The starting design is an antibody Fv directed at an RNA-binding S4 domain-containing protein from Minwuia.

Target sequence: MTESAIRIDLWLWYARLFKSRSLAAKAVKGTRFRINKRVVTKPSQTIRPGDVLTFPRGDDVCVIEVVQIGARRGPTSEARGLYRDLAAHDAG

Starting design: VH: QVQLQESGPGLVQPSQSLSITCTVSGFSVTKYSDHWVRQSPGKGLEWLGVINHRGATLYNAAFISRLSISKDNSKSQVFFKMNSLQTNDTAIYFCVRVIRGKHKRHYWGQGTLVTVSA VL: DVLMTQTPLSLPVSLGDQASISCRSSQTPLYYDDADYLEWYLQKPGQSPKLLIYKASNRASGVPDRFSGSGSGTDFTLKISRVEAADLGVYYCFQGQGPPFTFGGGTKLEIK

Predicted complex (target, then binder):
């Protein structure tokens, strides 16, 4: 219960937002990923529950809140529980 | 009917900046994103970047050092600015509104030709 | 960068024929596990591109069911089951799964 931070590249892989950790790292380095509006480029950058991530997803910008750091890359239902999609609904 | 119209300078000299305004009409407020795409004979279609309805931006890494996308929701306008133009930036520039919902919809502007020549 | 290779470059058909267009990625994409962010567009002469297919197989609003998309991973196909004159133009695929997002080089669908 004392570990409340995780590398962004590992978490993106746990969350099933990227197919592999190395691809998540490449995306962080090659795009303007934001953590709480700050641009980051280091895949080792840590994130915590409550952080807001902004990054590409499909042909759109994904805005998600980190809910849990997780412990593994589990099935899709578990992975979806690691974040809240802040841009998914019409009225906000 | 949703309509997008790009307004740009037409002709730009090398090293100058390009500014294009995309004006959107006929639109109800929903979740959306506005993309910029250009088309040239040498490179075909290129995705340049996106701004969503919340103002969050993402840029193609090849352009990130010289590209800025912003918007003014009160005027229903999206702004594209690119610095340090060269002749290979000659292209038709499009704004594209993507609306998410039960079925995904794209609305493209007509495009504006930007010619970069000395 | 991910190269999206379309084949054929030109596809001559007779009206009423079935057409098949291929799009192949140069590397394993940065796929989200729950979707392939692969799109197909049609650009008619003098017009802007229009979305036909999103997430590899979903038809966009207003697109007739004679258009179908399939595939996953690195290999994707667009099929048109009874080509009409309104279907002529240049078809592009687009990958939105890995930056930089990229279009294919296009396939021109034209009358024999």
């Amino acid at each position: 219960m004392t570990e409340s931070a995780i590398r962004i590249d590992l978490w993106l892989w746990y969350a099933r937002l990227f197919k592999s950790r190395s691809l998540a790292a490449k995306a962080v380095k090659g795009t303007r990923f934001r953590i709480n509006k700050r641009v980051v480029t280091k895949p080792s950058q840590t994130i915590r529950p409550g952080d807001v991530l902004t990054f590409p997803r499909g042909d759109d910008v994904c805005v998600i809140e980190v809910v849990q750091i997780g412990a593994r890359r589990g099935p899709t239902s578990e992975a979806r529980g690691l974040y809240r999609d802040l841009a998914a609904h019409d009225a906000g | 009917q949703v309509q997008l119209q790009e307004s740009g300078p037409g002709l730009v000299q090398p090293s100058q900046s390009l500014s294009i305004t995309c004006t959107v009409s006929g639109f109800s407020v929903t979740k959306y994103s506005d993309h910029w795409v250009r088309q040239s004979p040498g490179k075909g279609l290129e995705w340049l970047g996106v701004i969503n309805h919340r103002g969050a931006t993402l840029y193609n890494a090849a352009f990130i050092s010289r590209l800025s996308i912003s918007k003014d929701n009160s005027k229903s306008q999206v702004f594209f600015k690119m610095n340090s133009l060269q002749t290979n930036d000659t292209a038709i520039y499009f704004c594209v509104r993507v609306i998410r919902g039960k079925h995904k919809r794209h609305y493209w502007g007509q495009g504006t030709l930007v010619t970069v020549s000395a | 960068d991910v190269l999206m290779t379309q084949t054929p470059l030109s596809l001559p058909v007779s009206l009423g024929d079935q057409a098949s267009i291929s799009c192949r990625s140069s590397q394993t994409p940065l796929y989200y596990d729950d979707a392939d962010y692969l799109e197909w567009y049609l650009q008619k002469p003098g017009q802007s591109p229009k979305l036909l297919i999103y997430k590899a197989s979903n038809r966009a609003s207003g697109v007739p069911d004679r258009f179908s998309g399939s595939g996953s991973g690195t290999d994707f196909t667009l099929k048109i089951s009874r080509v009409e004159a309104a279907d002529l133009g240049v078809y592009y695929c687009f990958q939105g799964q890995g930056p930089p997002f990229t279009f294919g080089g296009g396939t021109k669908l034209e009358i024999k």

Every structure and binding effect described here is computed rather than measured. Residues are numbered sequentially along each chain, not by an antibody scheme.

The Fv sits around the target's G58–D59 loop and its flanking strands. Heavy-chain R100 and K104 form salt bridges with target D59, while CDR-H2 lies against target P56 and V61 and CDR-H1 reaches the C-terminal tail. Light-chain L30 rests on target F18 and L23, and light-chain D33 pairs with target R16 and R73. This design is the first incumbent, the best so far against which a mutant is judged.

## Mutant 1: heavy-chain 31, 53 and 58

The predicted consequence of heavy-chain K31R+H53N+L58F is strengthened binding. Where L58 met only target P56, F58 spreads across target R32, R34, T54, F55, P56 and V61, a strand surface that plausibly suits a broad, flat ring. N53 turns a marginal contact with target A87 into a hydrogen bond to its backbone. Position 31 trades its contacts along target A87–D90 for a salt bridge with target D85. The gain cannot be divided among the substitutions here, and all three carry forward.

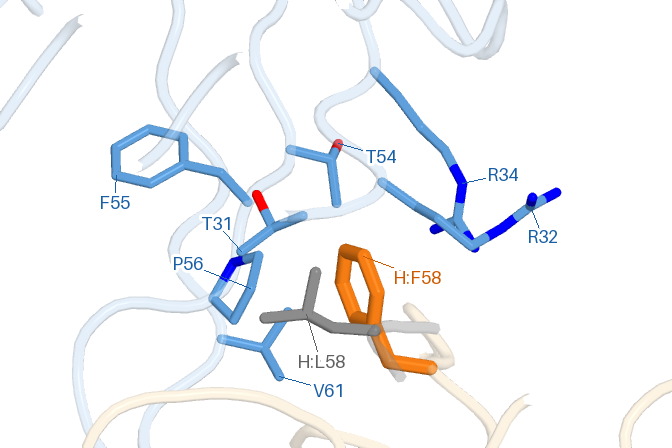
Heavy-chain L58F, with the old side chain gray, the new one orange, and target residues including R34, F55, P56 and V61 blue. The close-ups each come from a single predicted structure, whose polar contacts are dashed; a bond that most other predictions lack is treated as absent in the text.

## Mutant 2: heavy-chain 52 and 106, light-chain 32

Grafting heavy-chain N52D+H106Y and light-chain Y32Q onto the incumbent is predicted to loosen its grip greatly. In the incumbent, N52 lies against target V61 and hydrogen-bonds to its backbone, H106 grazes target D59, and Y32 contacts target F18 and R57 while pairing backbones with target K19. The mutant cannot be placed reliably, so its contacts are unknown. An added negative charge near target D60 and the loss of the light-chain ring are both possible causes. The incumbent stays.

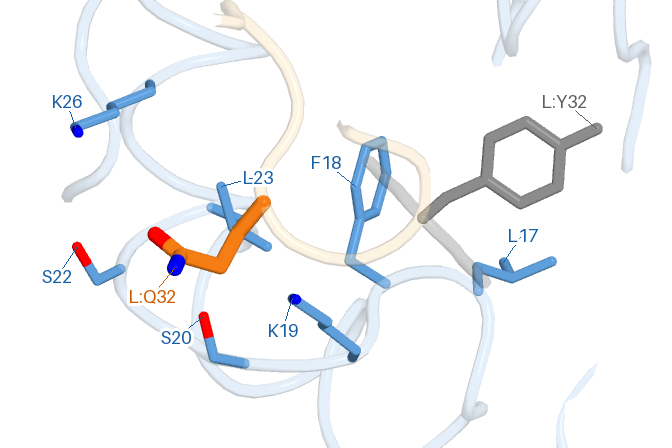
Light-chain Y32Q, overlaid on the earlier design's pose, with target F18, K19 and L23.

## Mutant 3: heavy-chain 53, light-chain 101

If we introduce heavy-chain N53Y and light-chain F101H, we expect looser binding. Y53 leans on target H89 in place of the hydrogen bond to the target A87 backbone. H101 gains a hydrogen bond to the backbone of target G58 but gives up the phenylalanine's packing against target G58 and D59. Heavy-chain R31 also parts from target D85. The new contacts apparently do not repay the old, and neither substitution is kept.

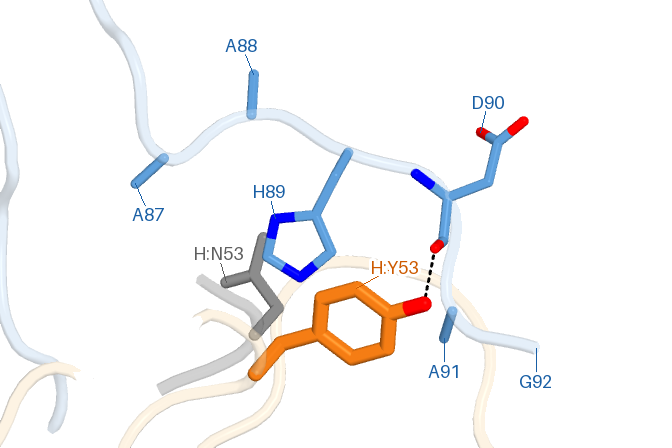
Heavy-chain N53Y beside target A87, A88, H89 and D90.

## Mutant 4: heavy-chain 56, light-chain 32

Relative to the incumbent, heavy-chain A56W with light-chain Y32P makes the Fv a far poorer predicted binder. No dependable placement emerges, leaving only the old contacts as a guide. A56 sits at the edge of contact with target T54, V61 and V63, where tryptophan may not fit. Proline removes the ring that met target F18 and R57, and its constrained backbone, lacking an amide hydrogen, could disrupt the pairing with target K19. Both are dropped.

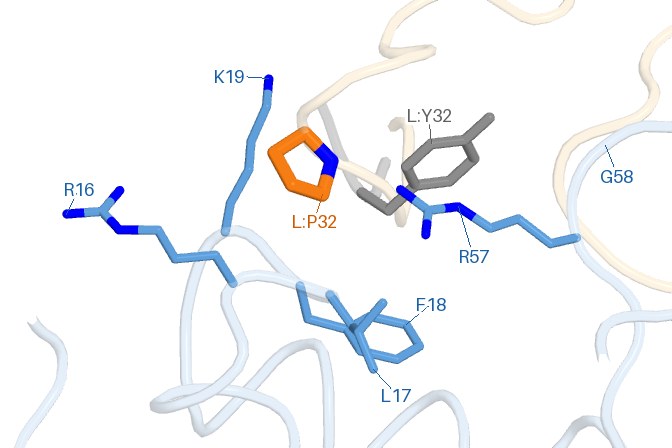
Light-chain Y32P with target F18, K19, R57 and G58.

## Mutant 5: heavy-chain 33

In terms of predicted binding, heavy-chain S33T is neither a clear gain nor a clear loss. Threonine keeps serine's hydrogen bond to the backbone of target D59 and, with its extra methyl group, also touches target D60. Light-chain Y31 picks up target T31. These additions seem to be worth little, and the incumbent keeps serine.

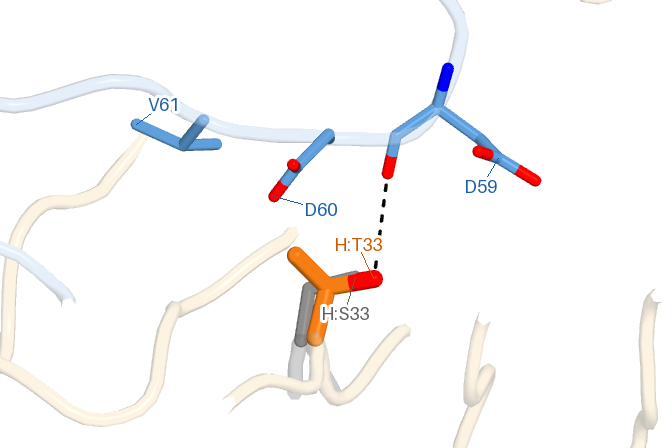
Heavy-chain S33T beside target D59, D60 and V61.

## Mutant 6: heavy-chain 98

The heavy-chain V98H mutant is predicted to be about as able to bind as the incumbent. Valine scarcely reaches target D59, whereas histidine presses against it and forms a hydrogen bond. Heavy-chain I64 gains contact with target R32, and light-chain F94 with target D59. However, heavy-chain S33 loses its bond to the target D59 backbone and heavy-chain N52 its packing on target V61. The changes may cancel, and V98H is not adopted.

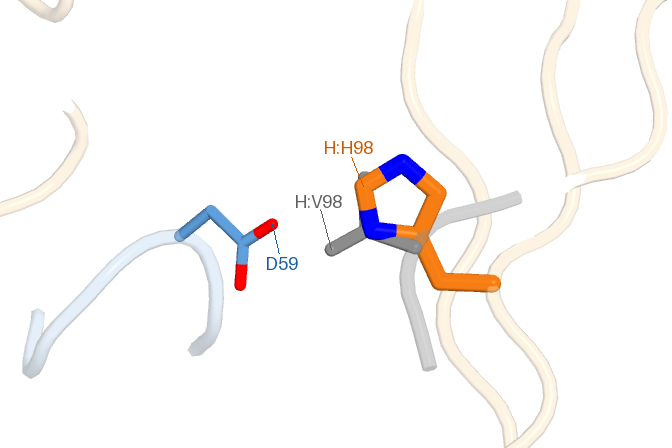
Heavy-chain V98H beside target D59.

## Mutant 7: heavy-chain 52 and 58

The computed consequence of heavy-chain N52V+F58W is greatly weakened binding. The modelled complex is too uncertain to supply new contacts. Valine's side chain cannot reproduce asparagine's hydrogen bond to the target V61 backbone, and tryptophan may be too large for the surface that F58 covers around target R34 and P56. Either or both could be responsible, and the incumbent stands.

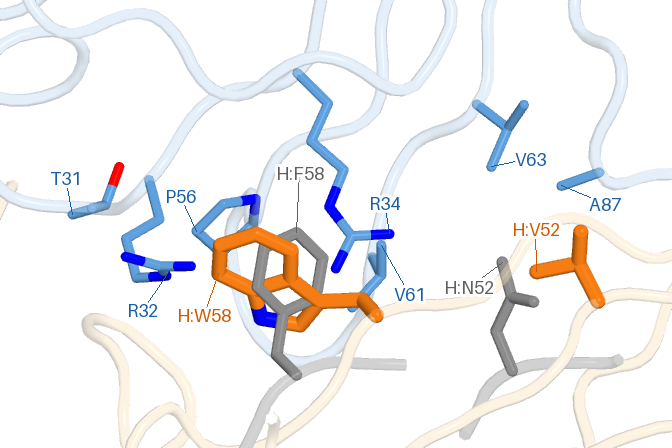
Heavy-chain N52V+F58W with target R32, R34, P56, V61 and V63.

## Mutant 8: heavy-chain 52

Grafting heavy-chain N52K onto the incumbent loosens its modelled grip. Lysine retains both the packing and the backbone hydrogen bond at target V61, and adds a salt bridge with target D60. Heavy-chain N53 and R54 also gain contact with target D90. Yet CDR-H1 suffers: heavy-chain R31 loses its bridge to target D85, S33 its hydrogen bond to the target D59 backbone, and H35 its packing on that aspartate. The longer side chain may unsettle its neighbours by more than the new charge pair is worth. N52 stays.

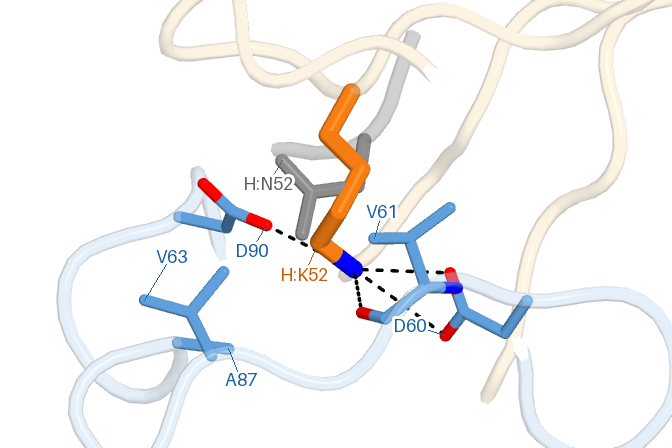
Heavy-chain N52K with target D60, V61 and D90.

## Mutant 9: heavy-chain 31

If we introduce the reversion heavy-chain R31K, we expect roughly steady binding. The salt bridge with target D85 disappears, and lysine only brushes target A88. Light-chain Y31 and Y32 gain contacts with target A27 and G58, respectively. The bridge thus looks dispensable, suggesting that mutant 1 owed its gain to heavy-chain H53N, L58F or both. The incumbent retains R31.

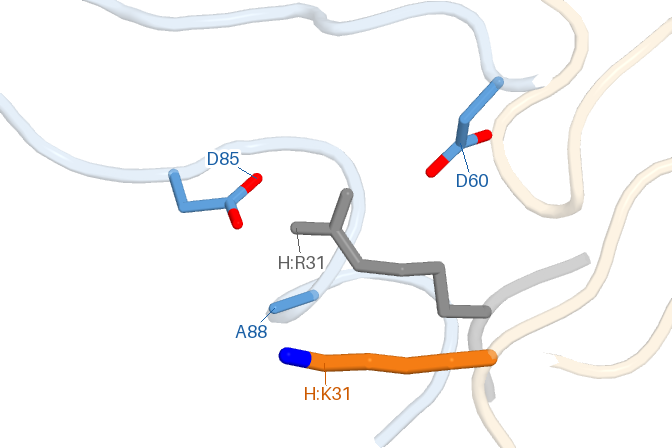
Heavy-chain R31K with target D60, D85 and A88.

## Mutant 10: light-chain 101

Relative to the incumbent, light-chain F101Y makes the Fv a better predicted binder. The ring still lies against target G58 and D59, and the added hydroxyl allows a hydrogen bond to the G58 backbone. Light-chain Y31 also gains contact with target K26 and A27. Phenylalanine offered the packing and histidine the hydrogen bond, so tyrosine probably succeeds by supplying both. This mutant becomes the incumbent.

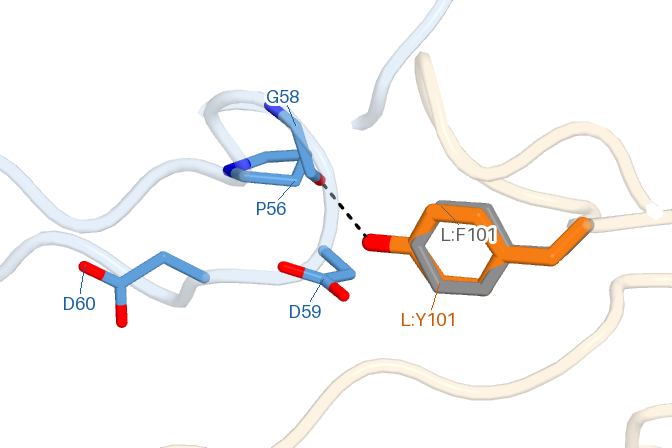
Light-chain F101Y with target P56, G58, D59 and D60.

## Mutant 11: light-chain 30 and 31

In terms of computed binding, light-chain L30D+Y31M is an improvement over the incumbent. L30 by now only skims target L23, and D30 is similarly peripheral to target K19 and L23. Position 31 changes more: tyrosine lay on the helix at target K26 and A27, while methionine settles on target F18 and forms a backbone-to-backbone hydrogen bond with target K19. Light-chain D33 recovers the salt bridges to target R16 and R73 seen at the start. CDR-L1 appears better seated on this basic patch, though neither substitution is tested alone. Both carry forward.

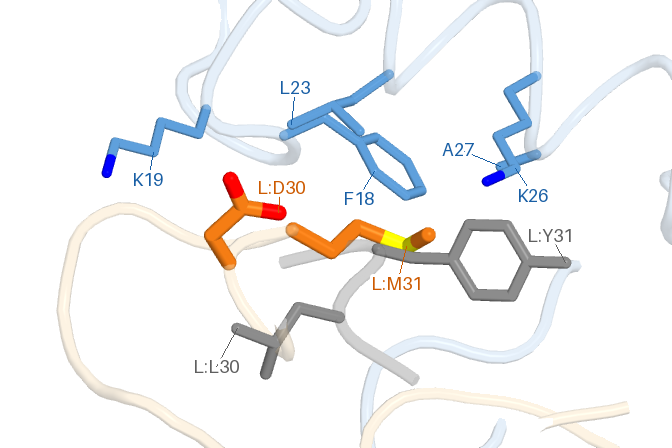
Light-chain L30D+Y31M with target F18, K19, L23, K26 and A27.

## Mutant 12: heavy-chain 33 and 106, light-chain 96

Heavy-chain S33T+H106Q with light-chain G96A is predicted to leave the Fv better able to bind. T33 preserves the hydrogen bond to the target D59 backbone and adds packing on target D60 and V61. Q106 gives up histidine's hydrogen bond to target D59 and finds no lasting partner, while A96 keeps glycine's backbone pairing with that residue. Elsewhere, heavy-chain R31 meets target A87, and light-chain D34 loses a salt bridge with target R57.

S33T alone was neutral in an earlier background, and the contacts do not clearly explain this gain. All three substitutions enter the incumbent.

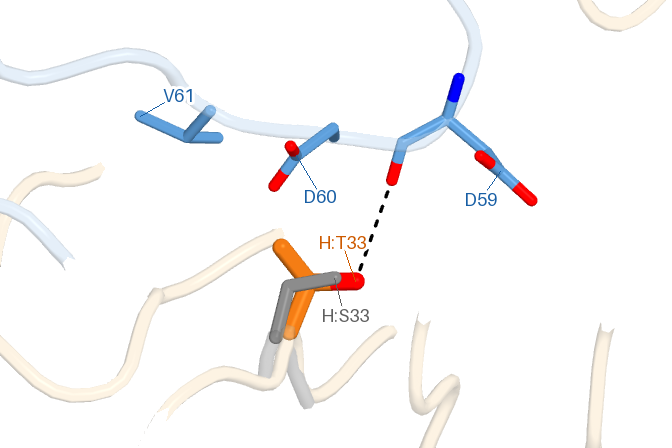
Heavy-chain S33T in this mutant, with target D59, D60 and V61.

## Mutant 13: light-chain 32

The predicted consequence of light-chain Y32D is sharply weakened binding. In this incumbent, tyrosine spans target F18, R57 and G58 and hydrogen-bonds to the G58 backbone. Aspartate instead lies along target R16–K19, pairing backbones with target L17 and forming a salt bridge with target R73. Light-chain M31 loses its backbone bond to target K19, and heavy-chain R31 and T33 lose contact with target A87 and V61, respectively. The ring probably matters because it reaches both the F18 patch and the central loop, which a short acid cannot do. Y32 stays.

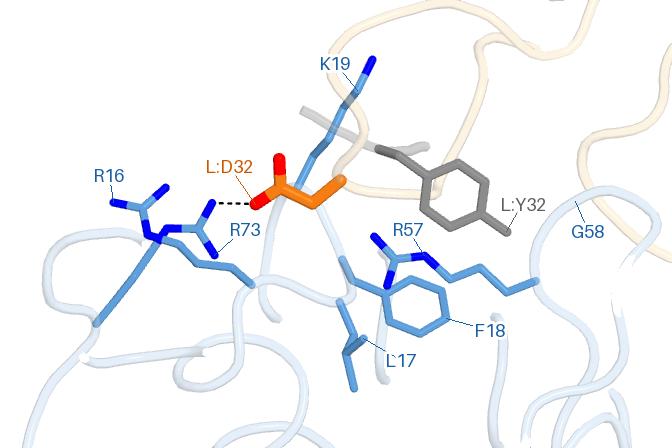
Light-chain Y32D with target L17, F18, R57, G58 and R73.

## Mutant 14: heavy-chain 53, light-chain 39

Grafting heavy-chain N53L and light-chain E39N onto the incumbent is expected to loosen its grip. Leucine forfeits the hydrogen bond to the target A87 backbone and hardly reaches target A88. Nearby, heavy-chain N52 loses its bond to target V61 and heavy-chain R54 its packing on target A87, although heavy-chain F58 gains target T31. E39N removes a negative charge close to target D59, leaving only a faint contact. Any relief of repulsion seems outweighed by the losses in CDR-H2, and neither substitution is kept.

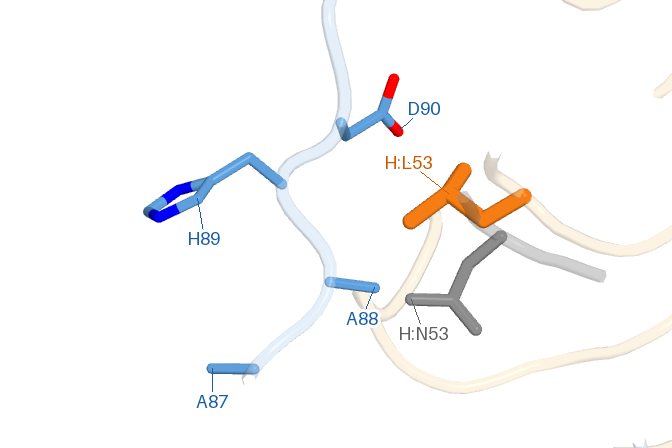
Heavy-chain N53L beside target A87, A88, H89 and D90.

## Mutant 15: heavy-chain 58, light-chain 101

If we introduce heavy-chain F58L and light-chain Y101F, both reversions, we expect much looser binding. Leucine keeps target P56 but surrenders target R34, T54, F55 and V61. F101 retains its packing but loses the hydrogen bond to the target G58 backbone. Heavy-chain T33 and V50 also come away from target V61, and light-chain M31 from target F18, while light-chain D34 gains a salt bridge with target K19. The result agrees with mutant 10 and suggests that F58 matters too, without isolating it. The incumbent is unchanged.

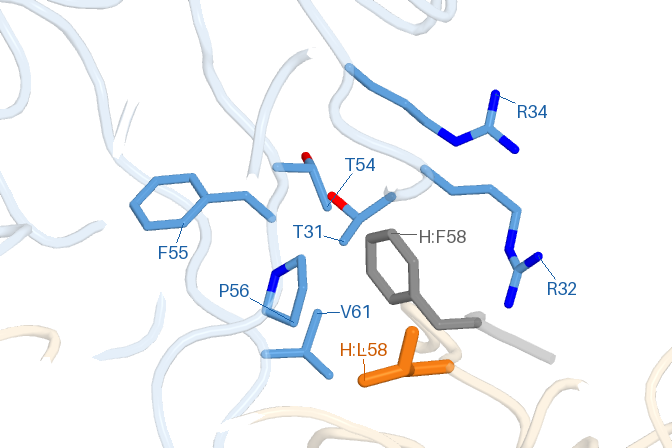
Heavy-chain F58L with target R34, T54, F55, P56 and V61.

## The resulting design

The best design is mutant 12, carrying heavy-chain K31R+S33T+H53N+L58F+H106Q and light-chain L30D+Y31M+G96A+F101Y. It is predicted to bind far better than the starting design, and its interface is modelled with confidence.

Final design: VH: QVQLQESGPGLVQPSQSLSITCTVSGFSVTRYTDHWVRQSPGKGLEWLGVINNRGATFYNAAFISRLSISKDNSKSQVFFKMNSLQTNDTAIYFCVRVIRGKHKRQYWGQGTLVTVSA VL: DVLMTQTPLSLPVSLGDQASISCRSSQTPDMYDDADYLEWYLQKPGQSPKLLIYKASNRASGVPDRFSGSGSGTDFTLKISRVEAADLGVYYCFQAQGPPYTFGGGTKLEIK

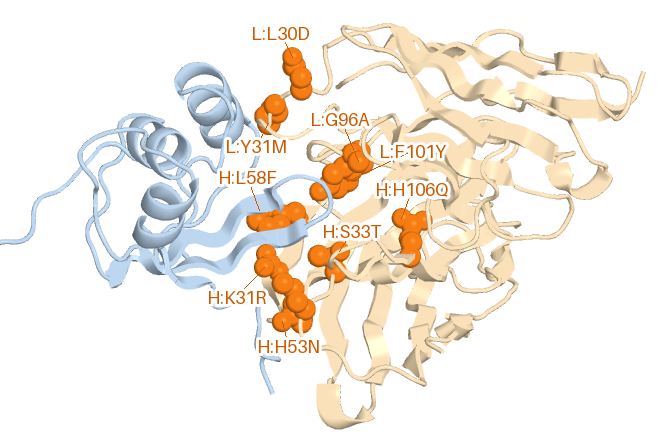
The whole final complex, with the target pale blue, the binder pale orange, and side chains that differ from the start as orange spheres.

## What the predictions favor

The predictions favor a binder that surrounds target G58–V61 and hydrogen-bonds to its backbone. The clearest evidence, from single substitutions, supports tyrosines at light-chain 32 and 101, each combining ring packing with a bond to target G58. Heavy-chain 52 does best with asparagine among the residues tried, and heavy-chain 33 accepts either serine or threonine. Heavy-chain R100 and K104 complement the charge of target D59, though neither is varied.

Around that centre, the evidence comes from combined substitutions. It favors phenylalanine at heavy-chain 58 for the strand surface near target P56, and asparagine at heavy-chain 53 for the target A87 backbone. In CDR-L1, it favors a flexible, nonpolar light-chain M31 against target F18, with acidic light-chain D30 facing target K19 and the unvaried D33 facing target R16 and R73.

The predictions argue against removing the light-chain Y32 ring and, less conclusively, against tryptophan at heavy-chain 56 or 58 and leucine or tyrosine at heavy-chain 53. They also discourage adding a salt bridge at the expense of neighbouring packing and backbone hydrogen bonds: heavy-chain N52K and light-chain Y32D each gain a charge pair and still lower predicted binding.